# Minibinder design against a polymerase beta nucleotidyltransferase domain

The target is a polymerase beta nucleotidyltransferase domain-containing protein from the Parcubacteria group.

Target sequence: MPQKLSSQVIKTQLATVLAKHPSVVVAYIFGSYASGGVGPLSDLDLAVYLDYNQVPEQKARQEMIADIRDELVRALKIGENLDLICLNDATPFLLHEIVYKGKIIYNVDDGVRAHFEAQAMGKWLDWKWYDDQFNQAILENINRPILDICQIKQLFSN

Starting binder: SPPIDPDDPEDLDYILVAALRELRKVPRDHPNYDPDEHDFHYYRLMDLLAELRQIRAAMAANPRSPENERRFRRLRARIHRALRRAIRFLEKFQ

Predicted complex (target, then binder):
């Protein structure tokens, strides 16, 4: 039977991988692994905050996140059940959810972390008022028939 | 109509928009509705859609760039995983 990874294994392997990346300031675990409701098929949800001064360009942050994710998948041997979120580029909703409901599992600069967390709250409060209008603009009409859940599921059946 | 290819950047954008529309349809009074779980999937897919549109713009500006093709392949894998998770959530409402 599949088993969830232990918190100690996650902390140990995460620290080993993240120590190779000096721009990583703090990492959070969130979702079912943070809340303790993990079943055998639960995904591991991780997020990192990168030092903006070391990695100011979004493209570079995207590439670093992809590298770190690949390294973690190899180190933890969990296959496709890992998600890694870059907090620098996340929507304010995700930022708020992860920062205030997640657990810190890696932290190399508590002053930078505290400042980041304070900024995240301010961004979430400002964004919350305009959320529905911004989402409508992003989900523009398309010239193709609307897919339903059954059709979407079939595209990923293999 | 032409087959939809989840490995194609334009078709993947279309699939993400469709999944987001399905998430918007979930009735909030359904017994399986958890607002935190719903909003996580919704905003995770929104973030990935924004990243996809940035990479699609880069690919349009520099067709056949090996760097941008690699960036897309890595993003595609992350999108496919997030879509499968969102589909599992949506199935609770079928």

All structures and binding outcomes here are predictions from modelled interfaces, not measurements.

Step 1. H80→E leaves predicted affinity about level with the starting binder, which remains the baseline. In binder helix 3, glutamate lies against target F156 as histidine does, suggesting that this contact does not require a ring.

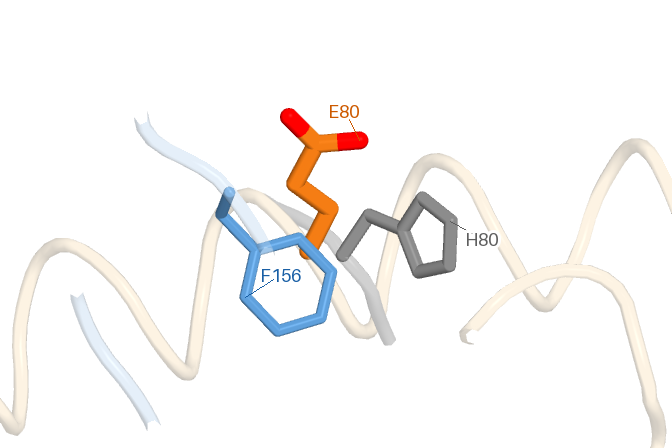
H80→E beside target F156, with the old side chain gray, the new one orange and target residues blue. These views use one predicted model apiece and draw its polar contacts as dashes; some don't hold up in repeat predictions, and the text doesn't count them.

Step 2. Y42→F + R84→S + E91→M makes little difference in silico and is not kept. Binder F42 still meets target N135 without the hydroxyl. In helix 3, serine gives up the contact with target F156, and methionine touches target K153 but cannot form a salt bridge. Together, these losses appear tolerable.

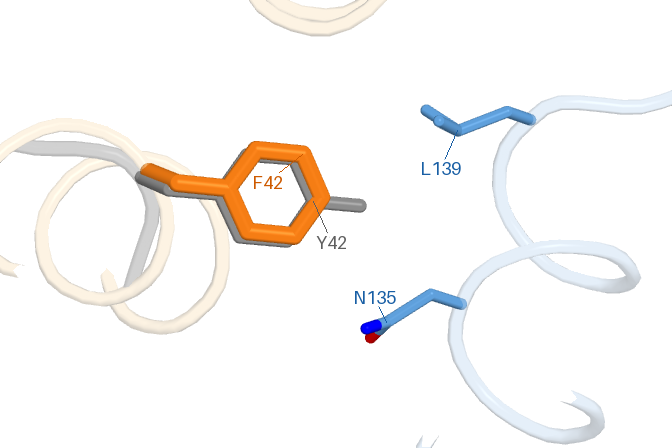
Y42→F with target N135 and L139.

Step 3. D39→G is predicted to boost binding and becomes the baseline. The helix 2 aspartate rests against target F93, which glycine only grazes. Removing a charge from beside an aromatic ring may spare the cost of stripping away its water. Nearby, binder Y43 gains a contact with target T91.

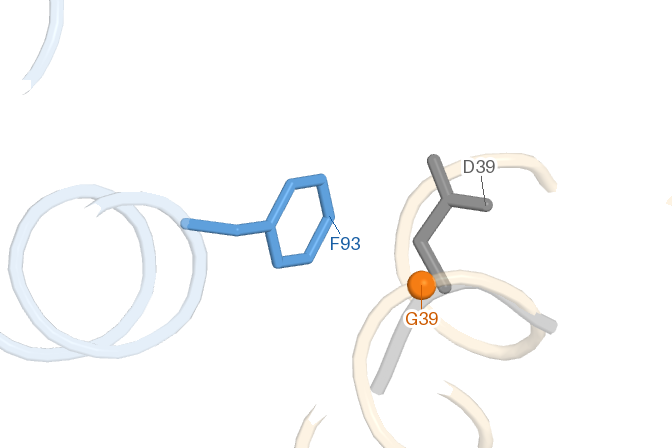
D39→G beside target F93.

Step 4. With R21→V, predicted affinity falls, so the baseline stands. The helix 1 arginine hydrogen-bonds to the backbone of target L139 and touches L139, I142 and I146. Valine loses the bond and I142, while binder V17 and L20 also lose L139. A short, nonpolar side chain probably lacks the reach and the donor that suit this site.

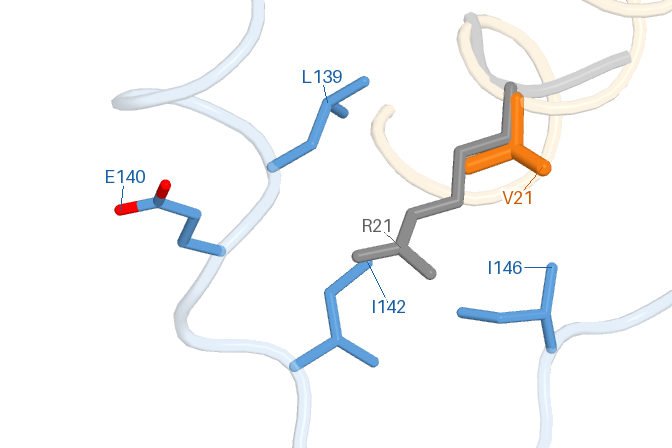
R21→V with target L139, E140, I142 and I146.

Step 5. Y14→K + R44→I + R85→N underperforms badly in silico and is dropped. In helix 1, lysine gives up nearly all of tyrosine's contact with the target's I142–L147 loop. In helix 2, isoleucine trades a salt bridge to target D83 for contact with L94. In helix 3, asparagine replaces salt bridges to target D43 and D45 with a hydrogen bond to D43. Losing charge pairing with this acidic patch is a plausible cause, though no mutation is isolated.

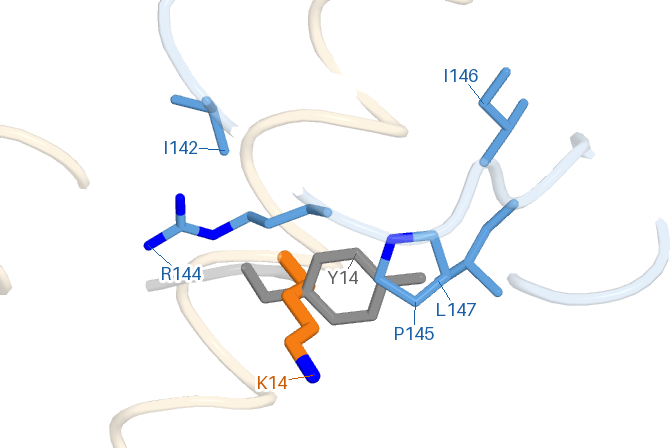
Y14→K with target I142, R144, P145, I146 and L147.

Step 6. Y14→Q leaves the modelled interface about as good as before and is not adopted. Tyrosine touches target I142, R144, P145 and L147 and bonds to the P145 backbone, whereas glutamine touches only R144. The ring seems dispensable, which points toward the arginine losses in step 5, although lysine could carry its own penalty.

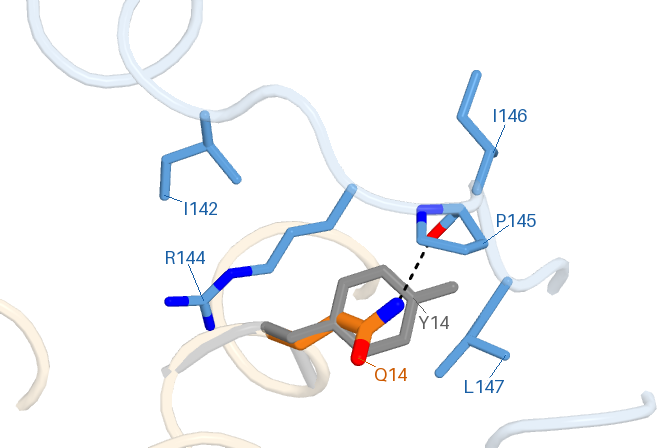
Y14→Q with target I142, R144, P145, I146 and L147.

Step 7. E91→D has no clear effect on predicted binding, and the baseline holds. The shorter acid retains the salt bridge to target K153 with less side-chain contact. As in step 2, this position near the binder's end looks permissive.

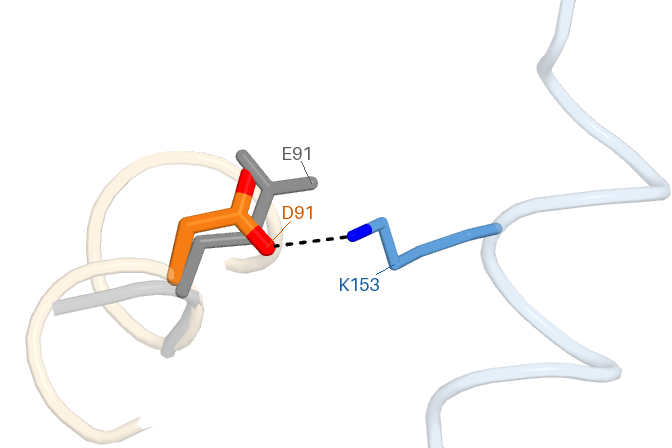
E91→D beside target K153.

Step 8. With A18→S + R21→H + Y42→F, the modelled interface improves, and all three carry forward. Serine adds a hydrogen bond to the backbone of target L147 while losing alanine's contact with I152. Histidine, unlike valine, preserves the bond to the target L139 backbone, and phenylalanine stays against target N135. Satisfying another exposed backbone group could explain the gain, but the credit belongs to the set.

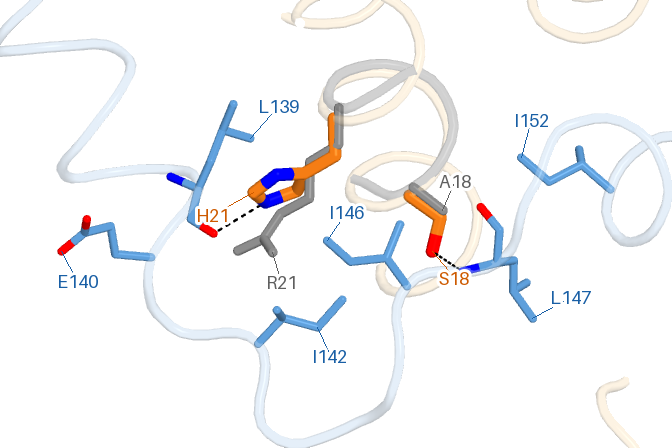
R21→H and A18→S with target L139, E140, I142, I146, L147 and I152.

Step 9. A58→D performs much like the baseline in silico and is set aside. Neither side chain at this helix 2 position makes lasting contact with the target, so the added charge probably has little to act on.

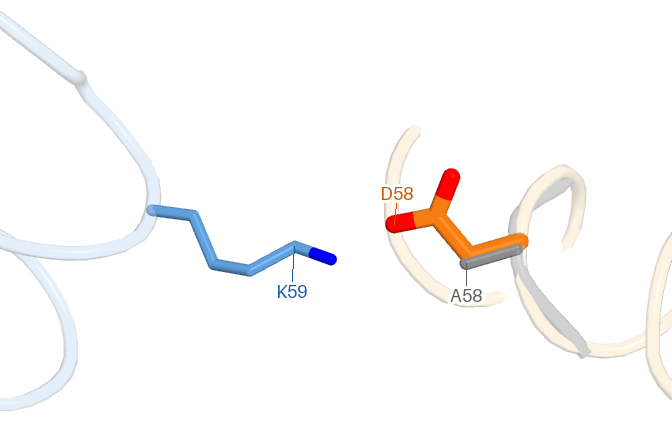
A58→D with target K59.

Step 10. H80→M is predicted to diminish binding and is discarded. Methionine still touches target F156, but binder P6 loses that residue, and binder R24 and Q94 lose target Q136 and I149. Since glutamate is tolerated here, a polar residue may fit better, though the local contacts do not explain the decline.

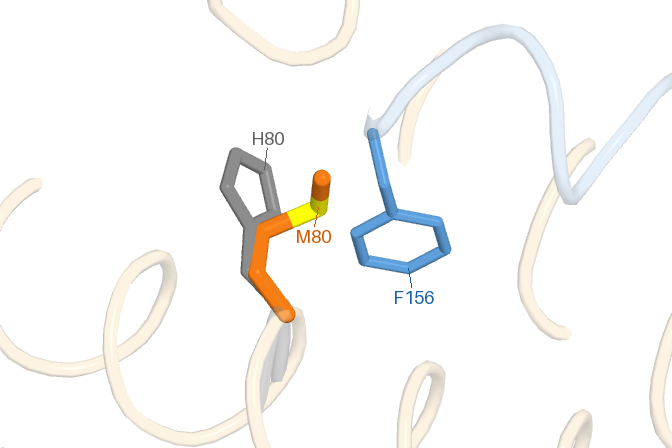
H80→M beside target F156.

Step 11. Predicted affinity hardly moves with I4→P, leaving the baseline in place. In the binder's N-terminal loop, proline keeps isoleucine's contact with target L155 but not L147. That lost contact appears to matter little.

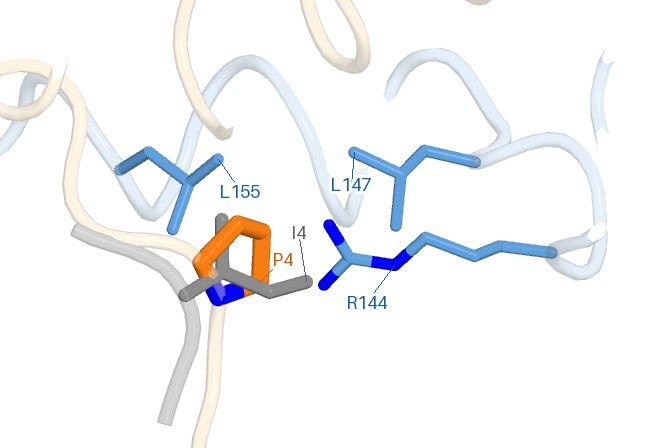
I4→P with target R144, L147 and L155.

Step 12. L20→I + F40→Y + R53→I makes the modelled interface deteriorate sharply and is rejected. Binder I20 retains target L139, and position 53 loses only a faint contact with target I138. Tyrosine at 40 keeps target F30 but exchanges L94 for a hydrogen bond to D83. Along helix 2, binder Y43 and M46 lose target N135 and I138. The hydroxyl may displace this helix from a hydrophobic site, but the other mutations could contribute.

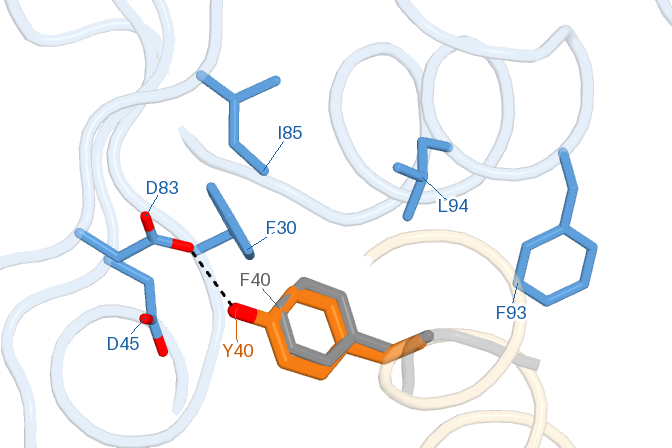
F40→Y with target F30, D45, D83, I85, F93 and L94.

Step 13. R24→L + E51→F + A58→D comes out about even in silico and is not retained. Leucine swaps a hydrogen bond to target Q136 for contact with L139. Phenylalanine in helix 2 extends glutamate's contact with target Q62 to Q58 and D89, while binder D58 stays clear. Binder R78 takes over hydrogen bonding to target Q62 from Q54 and R71. Gains and losses may cancel.

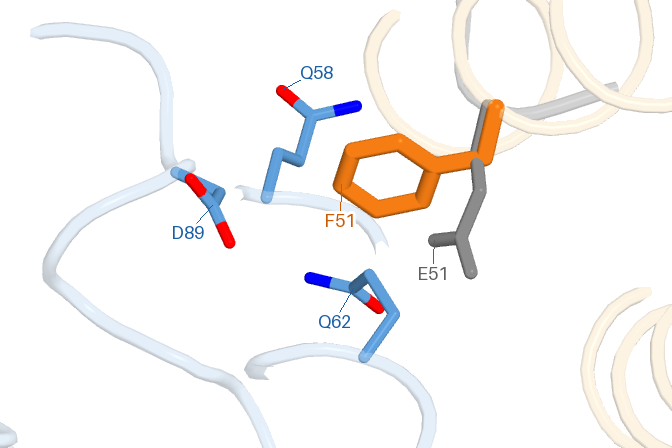
E51→F with target Q58, Q62 and D89.

Step 14. With Y43→F + R44→K + L90→I, predicted affinity falls steeply, and the baseline stays. Binder Y43 sits among target T91, F93, L94, W127 and D131, hydrogen-bonding to D131 and N135. Phenylalanine loses all of these and meets target Y130 instead. Lysine loses arginine's hold on target D83 and I85, while binder I90 keeps target I149. The pose shifts, suggesting that the hydroxyl, the guanidinium or both position helix 2.

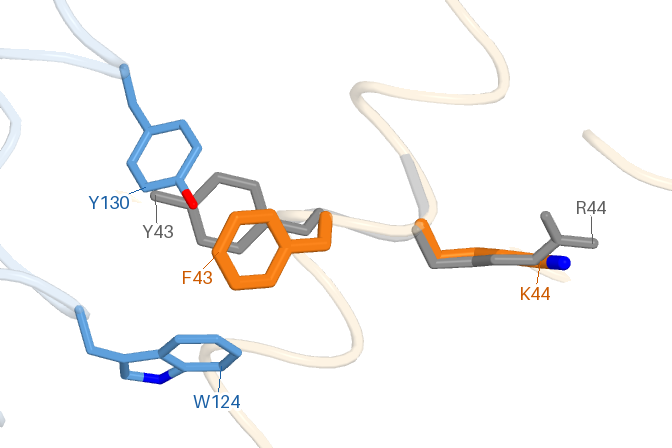
Y43→F and R44→K with target W124 and Y130, the old binder laid onto the new pose.

Step 15. Y14→Q, tried on the newer baseline, again leaves predicted binding essentially unchanged and is not kept. Glutamine now touches only target I146. Binder H21 loses its bond to the target L139 backbone as binder S18 gains one to the I146 backbone, so rearrangement along this loop may compensate.

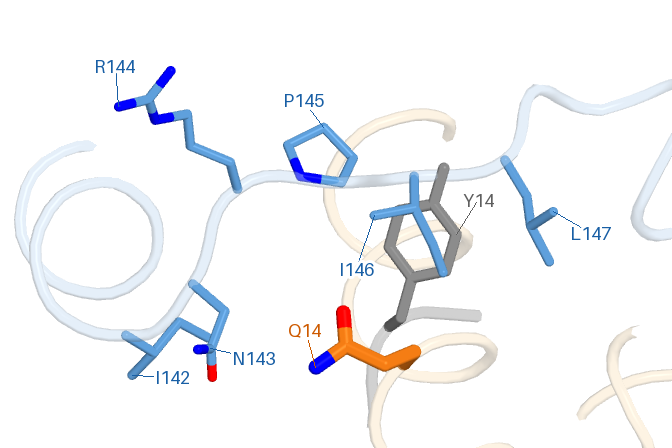
Y14→Q with target I142, N143, R144, P145, I146 and L147.

Step 16. S18→E + Q54→S + E91→Q underperforms the baseline in silico and is dropped. Glutamate touches target L147 but loses serine's backbone bond. Serine at 54 no longer bonds to target Q58 and Q62, and glutamine at 91 loses the salt bridge to target K153. Given the earlier tolerance at 91, positions 18 and 54 are likelier causes.

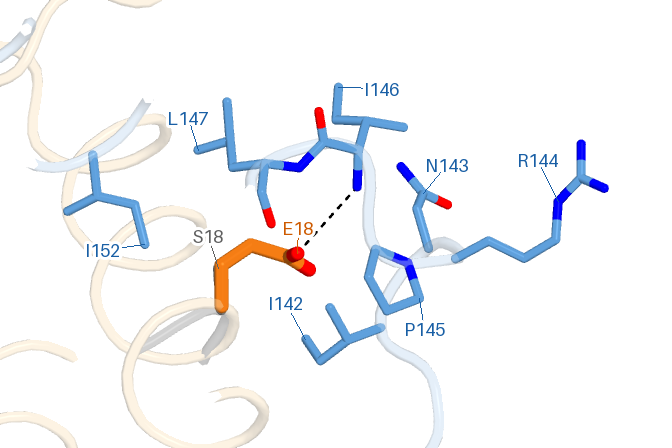
S18→E with target I142, N143, R144, P145, I146, L147 and I152.

Step 17. I15→R + D47→T + L83→F is predicted to diminish binding greatly and is not carried forward. Arginine keeps isoleucine's partners, target L155 and F156, but brings charge to a hydrophobic patch. Threonine loses aspartate's contact with target A90 and its bond to the T91 backbone. Binder F83 still meets target F156, which binder P6 loses. Buried charge, the missing bond or crowding could each contribute.

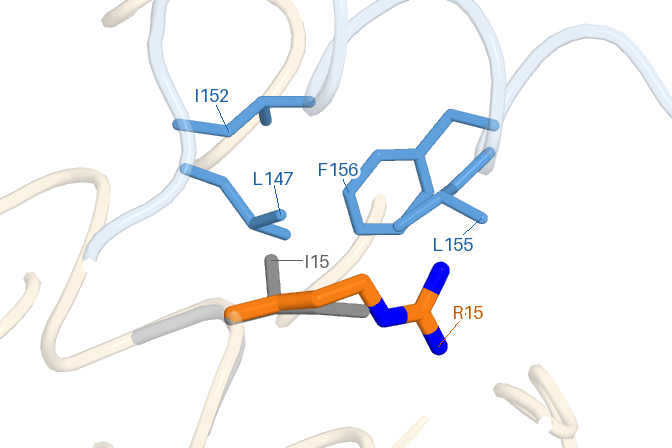
I15→R with target L147, I152, L155 and F156.

Step 18. With E22→N + E51→F + A58→D, predicted affinity rises, and the set becomes the baseline. Asparagine in helix 1 keeps target D148 and I149, removes a negative charge beside D148 and adds a hydrogen bond to the L147 backbone. Binder F51 again spans target Q58, Q62 and D89, and binder D58 stays clear. Comparison with step 13 suggests that E22→N helps, although R24→L may have masked a benefit from F51 there.

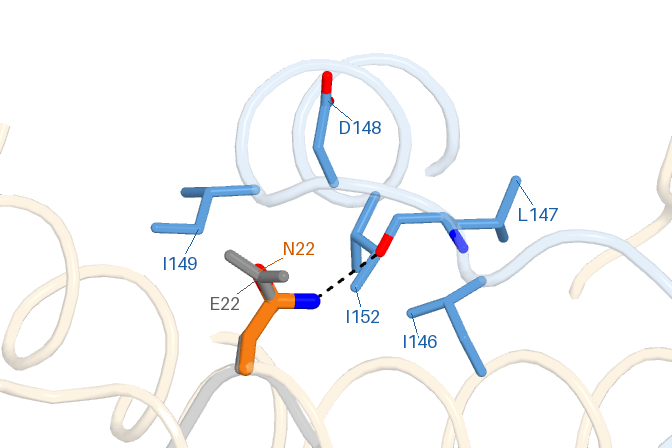
E22→N with target I146, L147, D148, I149 and I152.

The best design combines the mutations of steps 3, 8 and 18. It far outperforms the starting binder in silico, and its interface is predicted with confidence.

Final binder: SPPIDPDDPEDLDYILVSALHNLRKVPRDHPNYDPDEHGFHFYRLMDLLAFLRQIRADMAANPRSPENERRFRRLRARIHRALRRAIRFLEKFQ

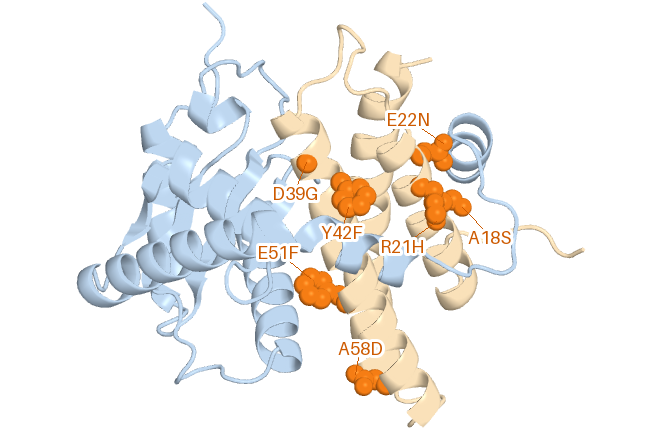
The final complex, with the target pale blue, the binder pale orange and side chains that differ from the start as orange spheres.

The predictions favor a binder whose helix 2 keeps F40 against target F30 and L94, Y43 bonded to target D131 and N135, R44 paired with target D83, and D47 bonded to the target T91 backbone. Even conservative replacements here accompany large predicted losses, though always alongside other mutations. Beside target F93, glycine at binder 39 is preferred to aspartate.

On helix 1, they favor hydrogen bonds to the target's backbone: serine at 18 and asparagine at 22 for L147, and histidine or arginine at 21 for L139. The binder's I15 and L83 are best left as they are against the target's hydrophobic C-terminal end, as is R85 against target D43 and D45. Binder positions 4, 14, 58 and 91 tolerate some variation.

The clearest things to avoid are valine at 21 and methionine at 80, each predicted to weaken binding alone. Charge at 15 or 18 and a hydroxyl at 40 are suspect, on evidence from combined mutations only.